The target is a DinB superfamily protein from Flavobacterium.

Target sequence: MKDTVNKIETLLAQAHGHFTSHDETHLQTPIAAGKWSRKQILGHLIDSALNNWQRFTEIGNKPQPYIYREYHQSELVKINDYQNKDTTELLRLWVLMNRQIIRVIENQTEETLNLKVQFTDGTMQDLRFIMTDYPEHMAHHVKQIVSA

Starting binder: MESFPVLFLLRRILIENGGLEADELINIIIDAAREKREEVDEKEKPNFDEFIEIMEEIKEKKEGEETKQAIKDVLYDLQ

Backbone model:
């Protein structure tokens, strides 16, 4: 899991650098017509961190297979109104949540990484997969944040 | 499209086959989507048809790493 942790750390630094080096107008402007702003994308990444922290910590205390819980990403971004929140507080929350996620990932064993996850379409995967997939989703959105 | 049946199957295919050439990778993804489309309820088939059409457009209009990036953009923009 070292490569997964290293990827999370790299992505945190890249996005943090972008948010601390640009003004609020840039961060609040939609990245393209009909798309989120960088602040709304950060908010989505916070929602992803919170939901994945719950998934990663719950699986060991639930019947197998763990039933994957989905969340309503567009509704959460809207309800939480990340566009109008303090950028420094959002960024701090995101970084701290991901530091905790890193610790959870680092504490896994080969046995716990093989715990089974069932998705809504019946597809079976494991904890290793959902932990590996987490920074891939983060990478997609960090690319949107740091791109001109 | 906030959810797509088989999203995590297709993401796993992408992760496990990232070393393949782009034309091989996109064909595997299209074939997997077509196969699963035949297993789902009729009401879900239009979502598969839309996904397959997007993948076919990417295959026709992009090459190499641009194709791989476009696949990632589609699969990870859905969650």
């Amino acid at each position: 899991m070292k490569d997964t942790v290293n990827k999370i750390e790299t992505l945190l630094a890249q996005a943090h650098g972008h948010f601390t080096s640009h003004d609020e107008t840039h961060l609040q402007t939609p990245i393209a017509a009909g798309k989120w702003s960088r602040k709304q994308i950060l908010g989505h990444l916070i929602d992803s961190a919170l939901n994945n922290w719950q998934r990663f910590t719950e699986i060991g205390n639930k019947p197998q297979p763990y039933i994957y819980r989905e969340y309503h990403q567009s509704e959460l971004v809207k309800i939480n109104d990340y566009q109008n929140k303090d950028t420094t507080e959002l960024l701090r929350l995101w970084v701290l949540m991901n530091r905790q996620i890193i610790r959870v990932i680092e504490n896994q064993t080969e046995e716990t990484l093989n715990l089974k996850v069932q998705f809504t379409d019946g597809t079976m995967q494991d904890l290793r997969f959902i932990m590996t997939d987490y920074p891939e989703h983060m990478a997609h959105h960090v690319k949107q944040i740091v791109s001109a | 499209m906030e959810s797509f049946p088989v999203l995590f199957l297709l993401r796993r295919i992408l992760i496990e086959n990232g070393g393949l050439e782009a034309d091989e990778l996109i064909n595997i993804i299209i074939d997997a989507a077509r196969e699963k489309r035949e297993e789902v309820d009729e009401k879900e088939k239009p979502n598969f048809d839309e996904f397959i059409e997007i993948m076919e457009e990417i295959k026709e209009k992009k090459e190499g790493e641009e194709t791989k990036q476009a696949i990632k953009d589609v699969l990870y923009d859905l969650q």

Every structure and binding change described here comes from a model's prediction, with nothing measured.

What happens with L9H/D73H? The binder's L9 grazes target T123 and Q125, while its D73 lies against target H140 and forms a salt bridge with K143. Predicted binding is about the same, although histidine would be expected to lose that charge pairing. The mutant cannot be placed reliably, so the reason stays open. Only improvements are carried forward, and the starting binder remains the working design.

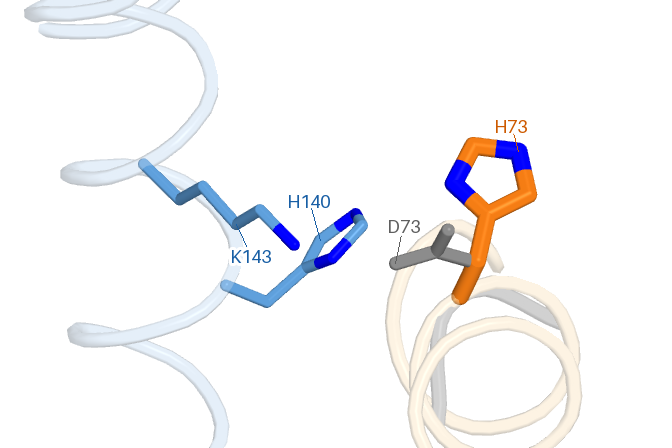
D73H near H140 and K143, with the old side chain gray, the new one orange and target residues blue. Dashes in these pictures mark polar contacts in a single prediction; the text follows the consensus of the predictions, so the two can differ.

How about F8Q/Y76V? On the binder's first helix, F8 packs against target Y68, F119 and F129. On its fourth, Y76 hydrogen-bonds to target D133 and rests on E136, H137 and H140. This is a poorer predicted binder, with an uncertain pose. Losing aromatic surface is a plausible cause, but either substitution could be responsible.

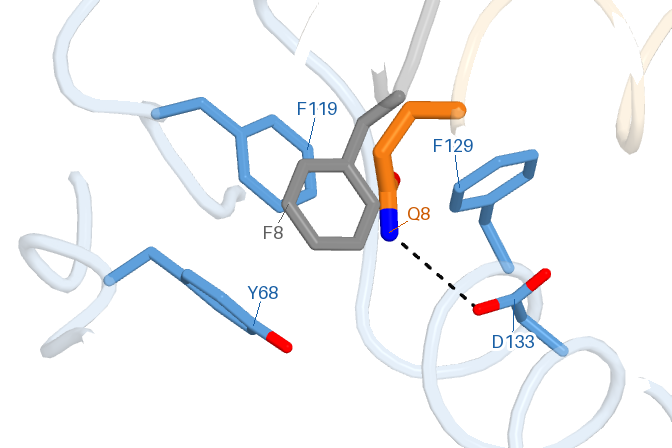
F8Q with target Y68, F119, F129 and D133.

Does E57D matter, at a third-helix position with no steady target contact? Predicted binding holds level. The shorter acid also stays clear of the target, while binder I15 picks up target T132 and binder D73 loses its packing on H140.

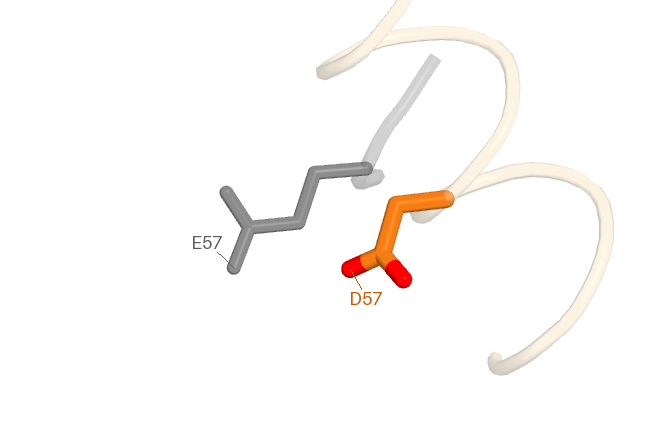
E57D, with no target residue close enough to draw.

What of R11N/R12M, in the first helix? R11 forms a salt bridge with target D133, and R12 hydrogen-bonds to Q125 and packs against Q125 and F129. The mutant is a poorer predicted binder and has no dependable pose. Removing two positive charges near an acidic group may be the cost, though their shares cannot be separated.

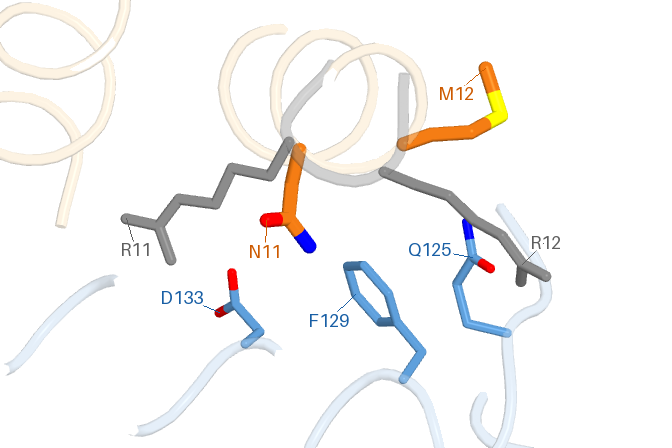
R11N/R12M overlaid on the earlier pose, with target Q125, F129 and D133.

What does I29V do in the second helix, where I29 has no lasting contact with the target? Predicted binding is essentially unchanged. The pose is uncertain, but trimming one methyl group away from the interface could well matter little.

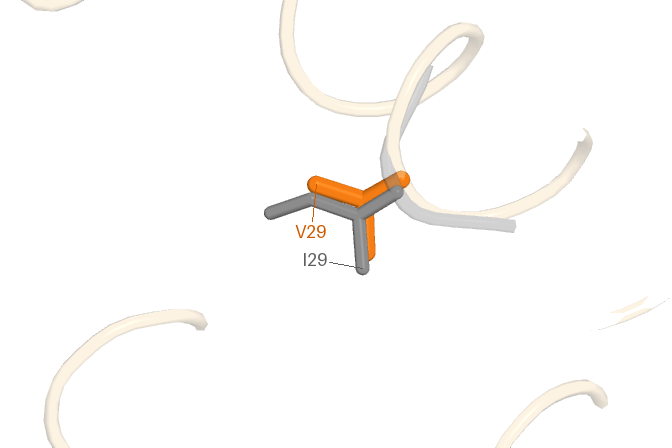
I29V, with no target residue within drawing range.

And D77S, where the fourth-helix aspartate only brushes target K35, H140 and Q144? The prediction is again much the same. Serine still skims H140, and binder I15 gains target T132. The negative charge here seems dispensable in this design.

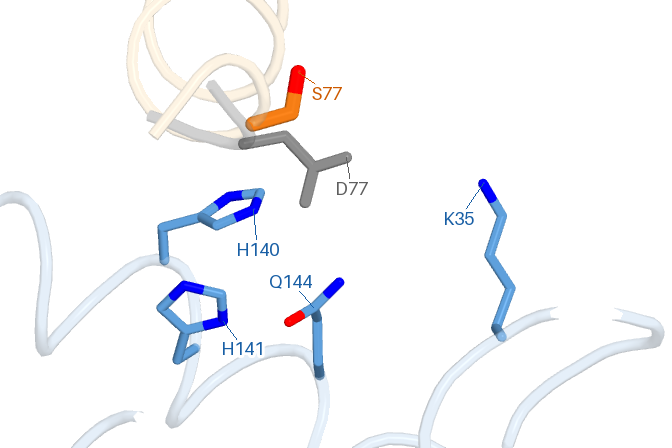
D77S with target K35, H140, H141 and Q144.

How does E2G/Y76Q fare? E2, in the binder's opening loop, hydrogen-bonds to target S74, and Y76 sits among target D133, E136, H137 and H140. The result is a poorer predicted binder that cannot be positioned with confidence. Glycine has no side chain to bond with and glutamine has no ring, so either loss might count.

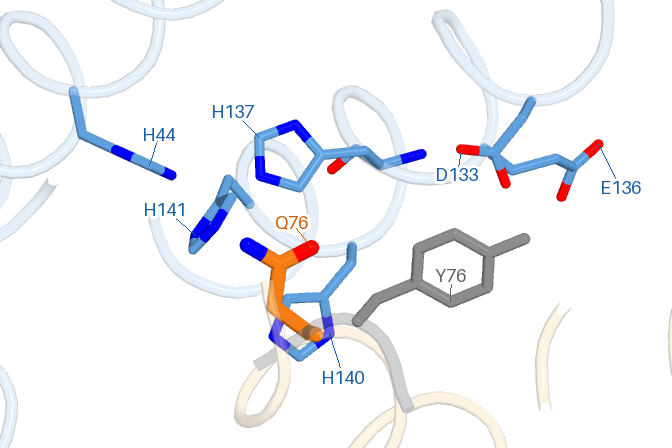
Y76Q overlaid on the earlier pose, with target D133, E136, H137 and H140.

What if Y76K alone replaces that tyrosine, beside the target's acidic D133 and E136? This too is a poorer predicted binder, without a trustworthy pose. Here the loss belongs to one position. A positive charge apparently cannot stand in for a broad ring with a hydrogen-bonding tip, which also fits the valine and glutamine mutants.

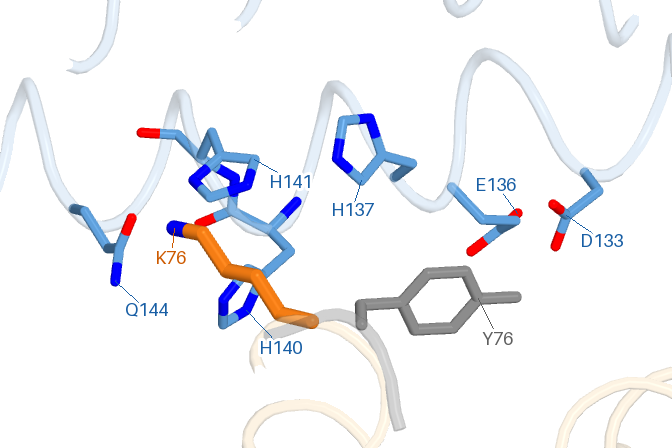
Y76K overlaid on the earlier pose, with target D133, E136, H137 and H140.

Where does D73H/D77H lead, given that D73 pairs with target K143 and both aspartates lie near H140? It gives a poorer predicted binder whose placement is unclear. An earlier mutant containing D73H held level, as did D77S, so the trouble may be histidine's bulk at 77 or the loss of both acids together.

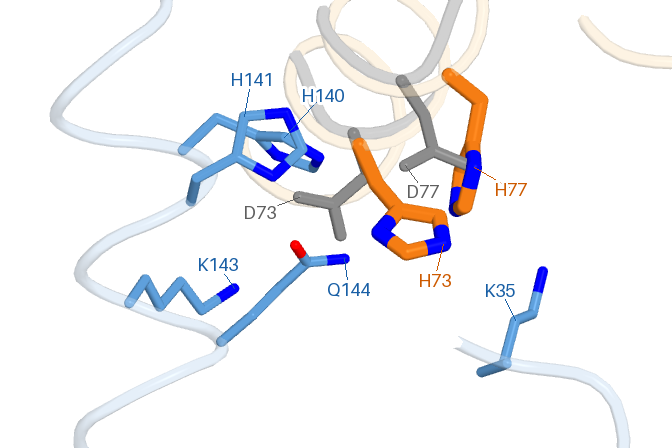
D73H/D77H overlaid on the earlier pose, with target K35, H140, K143 and Q144.

What follows from E2H, at the glutamate bonded to target S74? Predicted binding stays about where it was. Histidine makes only glancing contact with target H72, suggesting that the S74 bond contributes little at this stage.

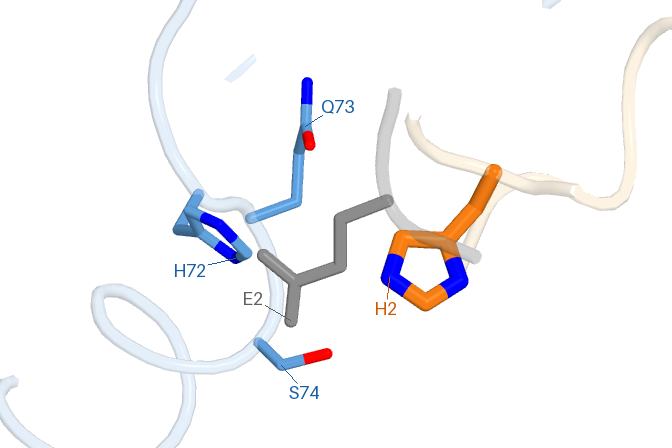
E2H with target H72, Q73 and S74.

What about F8H, exchanging the ring that lies against target Y68, F119 and F129? The mutant is a better predicted binder and becomes the working design. The pose shifts, and H8 keeps Y68 and F119 while adding a hydrogen bond to E70 and a backbone hydrogen bond with D121. Binder L9 also bonds with D121, and R12 trades its Q125 bond and F129 packing for target T123. The gain may come from this reseating near the target's polar loop residues.

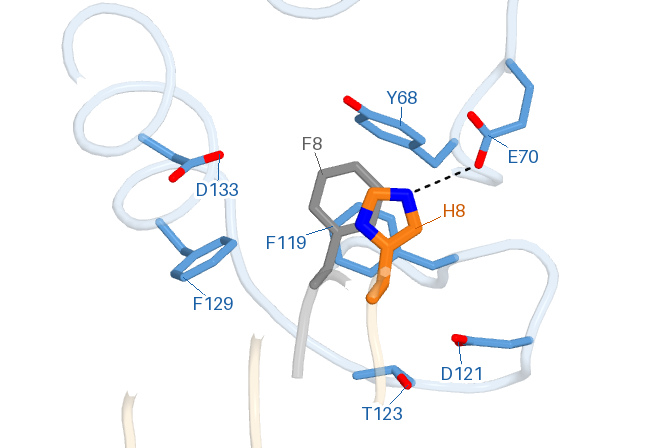
F8H with target Y68, E70, F119, D121 and F129.

What comes of D73P/Q79E? D73 now hydrogen-bonds to target H140 as well as pairing with K143, and Q79, the binder's last residue, rests on target H137. This is a far poorer predicted binder, with no reliable pose. Proline could distort the fourth helix besides removing the salt bridge, and glutamate adds charge near target D133. Neither effect is isolated.

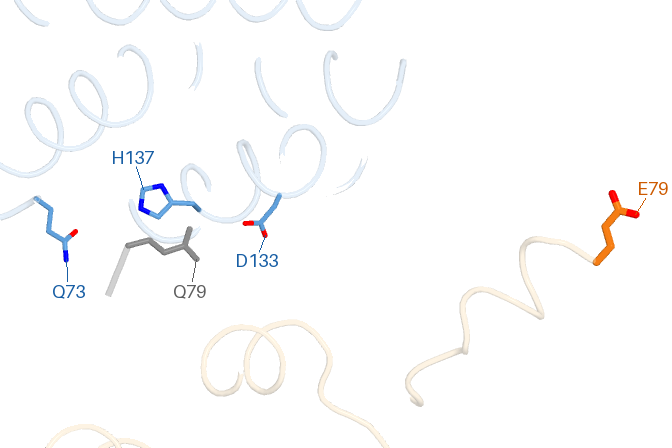
Q79E overlaid on the earlier pose, with target Q73, D133 and H137.

Does P46E register, at a third-helix proline with no steady hold on the target? It yields a poorer predicted binder of uncertain placement. The contacts do not explain this, though an effect on the binder's own fold is possible.

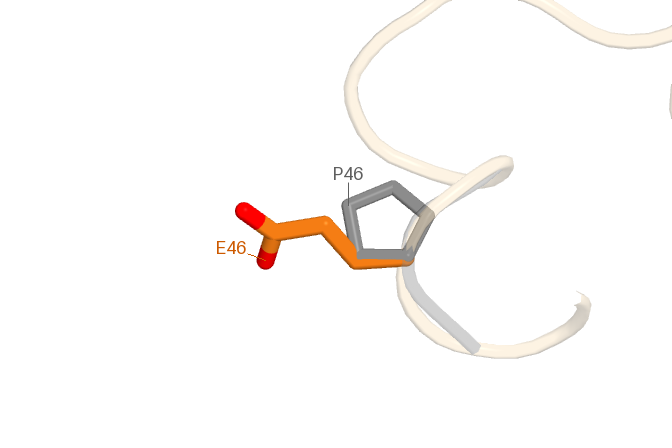
P46E overlaid on the earlier pose, with no target residue near enough to draw.

And L9S, where leucine has a backbone hydrogen bond with target D121? Predicted binding is comparable. Serine keeps that bond and adds another backbone bond with T123, while binder D77 settles against target H140. The leucine side chain seems to matter little, and the working design keeps it.

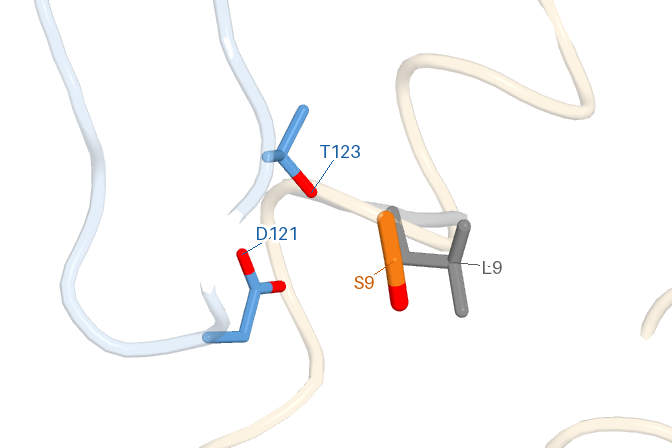
L9S with target D121 and T123.

How does H8M/Q79L turn out? H8 touches target Y68, E70, F119 and D121, while Q79 lies on H137. The pair makes a better predicted binder and is carried forward. The pose shifts again: M8 packs against target T120 and D121, and L79 only skims H44, Y71, Q73 and H137. Binder F4 comes to rest on target E70 and H72, and R11 switches its salt bridge from D133 to E70. These new contacts may account for the gain, but this mutant alone cannot say which substitution drives it.

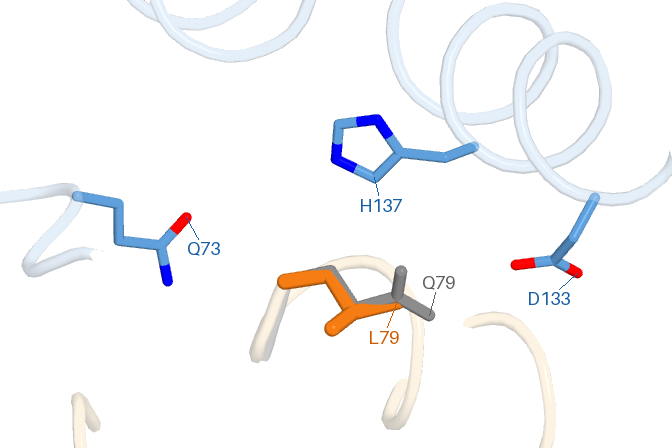
Q79L with target Q73, D133 and H137.

What happens when L79Q restores glutamine in place of that lightly touching leucine? The mutant is a far better predicted binder and takes over as the working design. Q79 makes backbone hydrogen bonds with target H44 and H137. Binder R12 forms a salt bridge with target D121 as R11 gives one up, and I15 regains F129. Because the new bonds at 79 involve backbone, glutamine may help by letting the chain end settle among polar residues. The reversal also shows that the previous gain comes from H8M, whose flexible side chain perhaps allows a better fit.

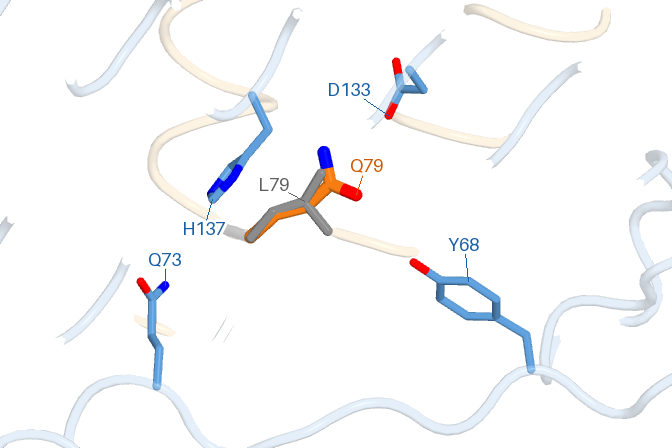
L79Q with target Y68, Q73, D133 and H137.

What of D73Y/Y76Q? D73 holds target H140 and K143, while Y76 bonds with D133 and H141 and packs on D133, E136, H137 and H140. The outcome is a far poorer predicted binder, and its pose is unresolved. Losing the ring at 76 fits the earlier pattern, but exchanging a small acid for a bulky aromatic at 73 may contribute too.

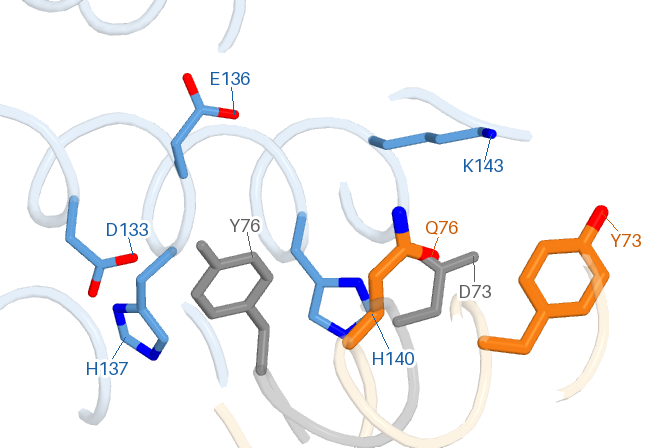
D73Y/Y76Q with target D133, E136, H137, H140 and K143.

How does E2L fare, now that E2 hydrogen-bonds to the backbone of target Q73 and S74 as well as to the S74 side chain? It is a far poorer predicted binder. Leucine packs on both residues but cannot make those bonds. Binder R12 also loses target D121, I15 loses F129 and Q79 loses H44. The earlier tolerance of histidine may reflect its polarity, or a pose that relied less on this position.

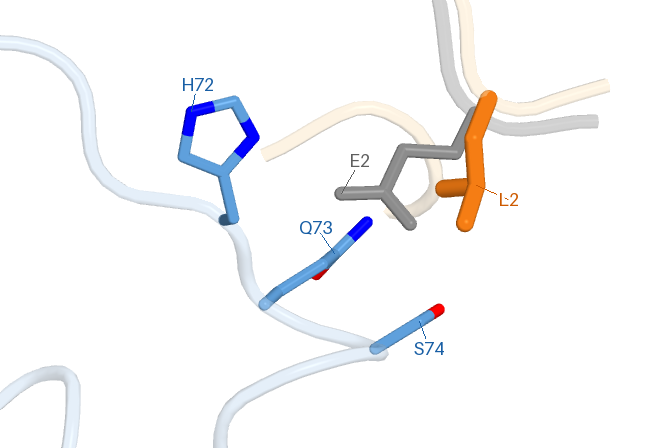
E2L with target H72, Q73 and S74.

And I15Y/Q79K? In the first helix, I15 nestles against target F119, T123, Q125 and F129, while Q79 bonds with H44 and H137. This mutant is also a far poorer predicted binder. The pose shifts, leaving Y15 on target F129 and T132, and K79 on W36. Binder M8 moves onto target F119 and F129, R11 returns to D133, and F4 loses E70, Y71 and H72. Either the larger ring or the new charge could be displacing the binder.

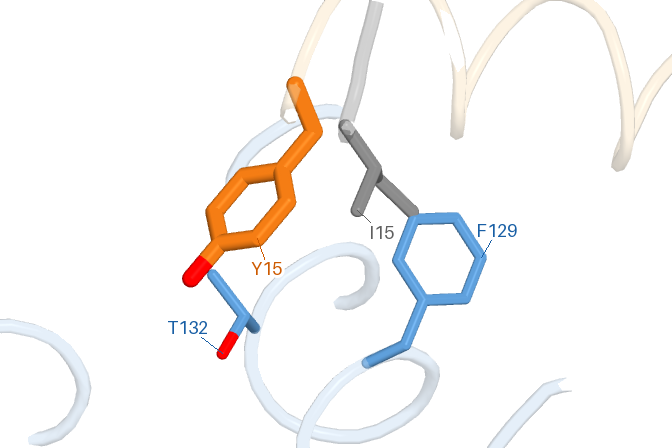
I15Y with target F129 and T132, the old binder overlaid on the new pose.

The best design is the one reached with L79Q. It differs from the start only by F8M, yet is a far better predicted binder with a confidently modelled interface.

Final binder: MESFPVLMLLRRILIENGGLEADELINIIIDAAREKREEVDEKEKPNFDEFIEIMEEIKEKKEGEETKQAIKDVLYDLQ

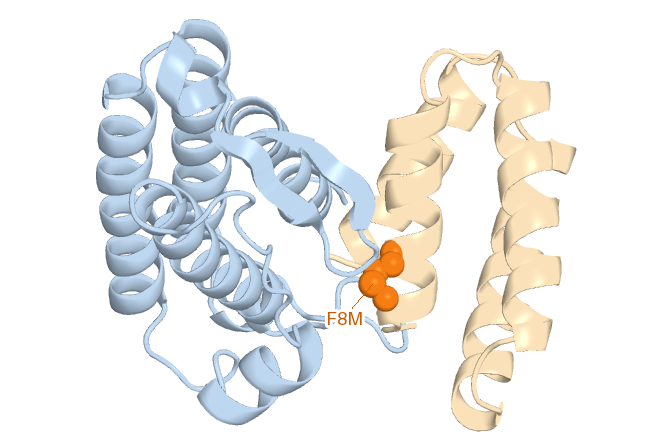
The final complex, with the target pale blue, the binder pale orange and the changed side chain as orange spheres.

For this target, the predictions favor a binder that grips with two helices and both chain ends. On the first helix, they favor methionine at 8 against target T120 and D121, over histidine or phenylalanine. Around it, F4 lies on target E70, Y71 and H72, R11 and R12 pair with E70 and D121, and I15 fills the patch by F119 and F129, though none of these four is tested alone.

On the fourth helix, the predictions favor tyrosine at 76 against target D133, E136, H137 and H140, flanked by D73 reaching K143 and a small polar residue at 77. At the ends, they favor glutamate at 2 for target Q73 and S74, and glutamine at 79 beside H44 and H137. They argue against leucine at either of those positions, losing the ring at 76, removing both arginines or both aspartates, and replacing P46 with glutamate.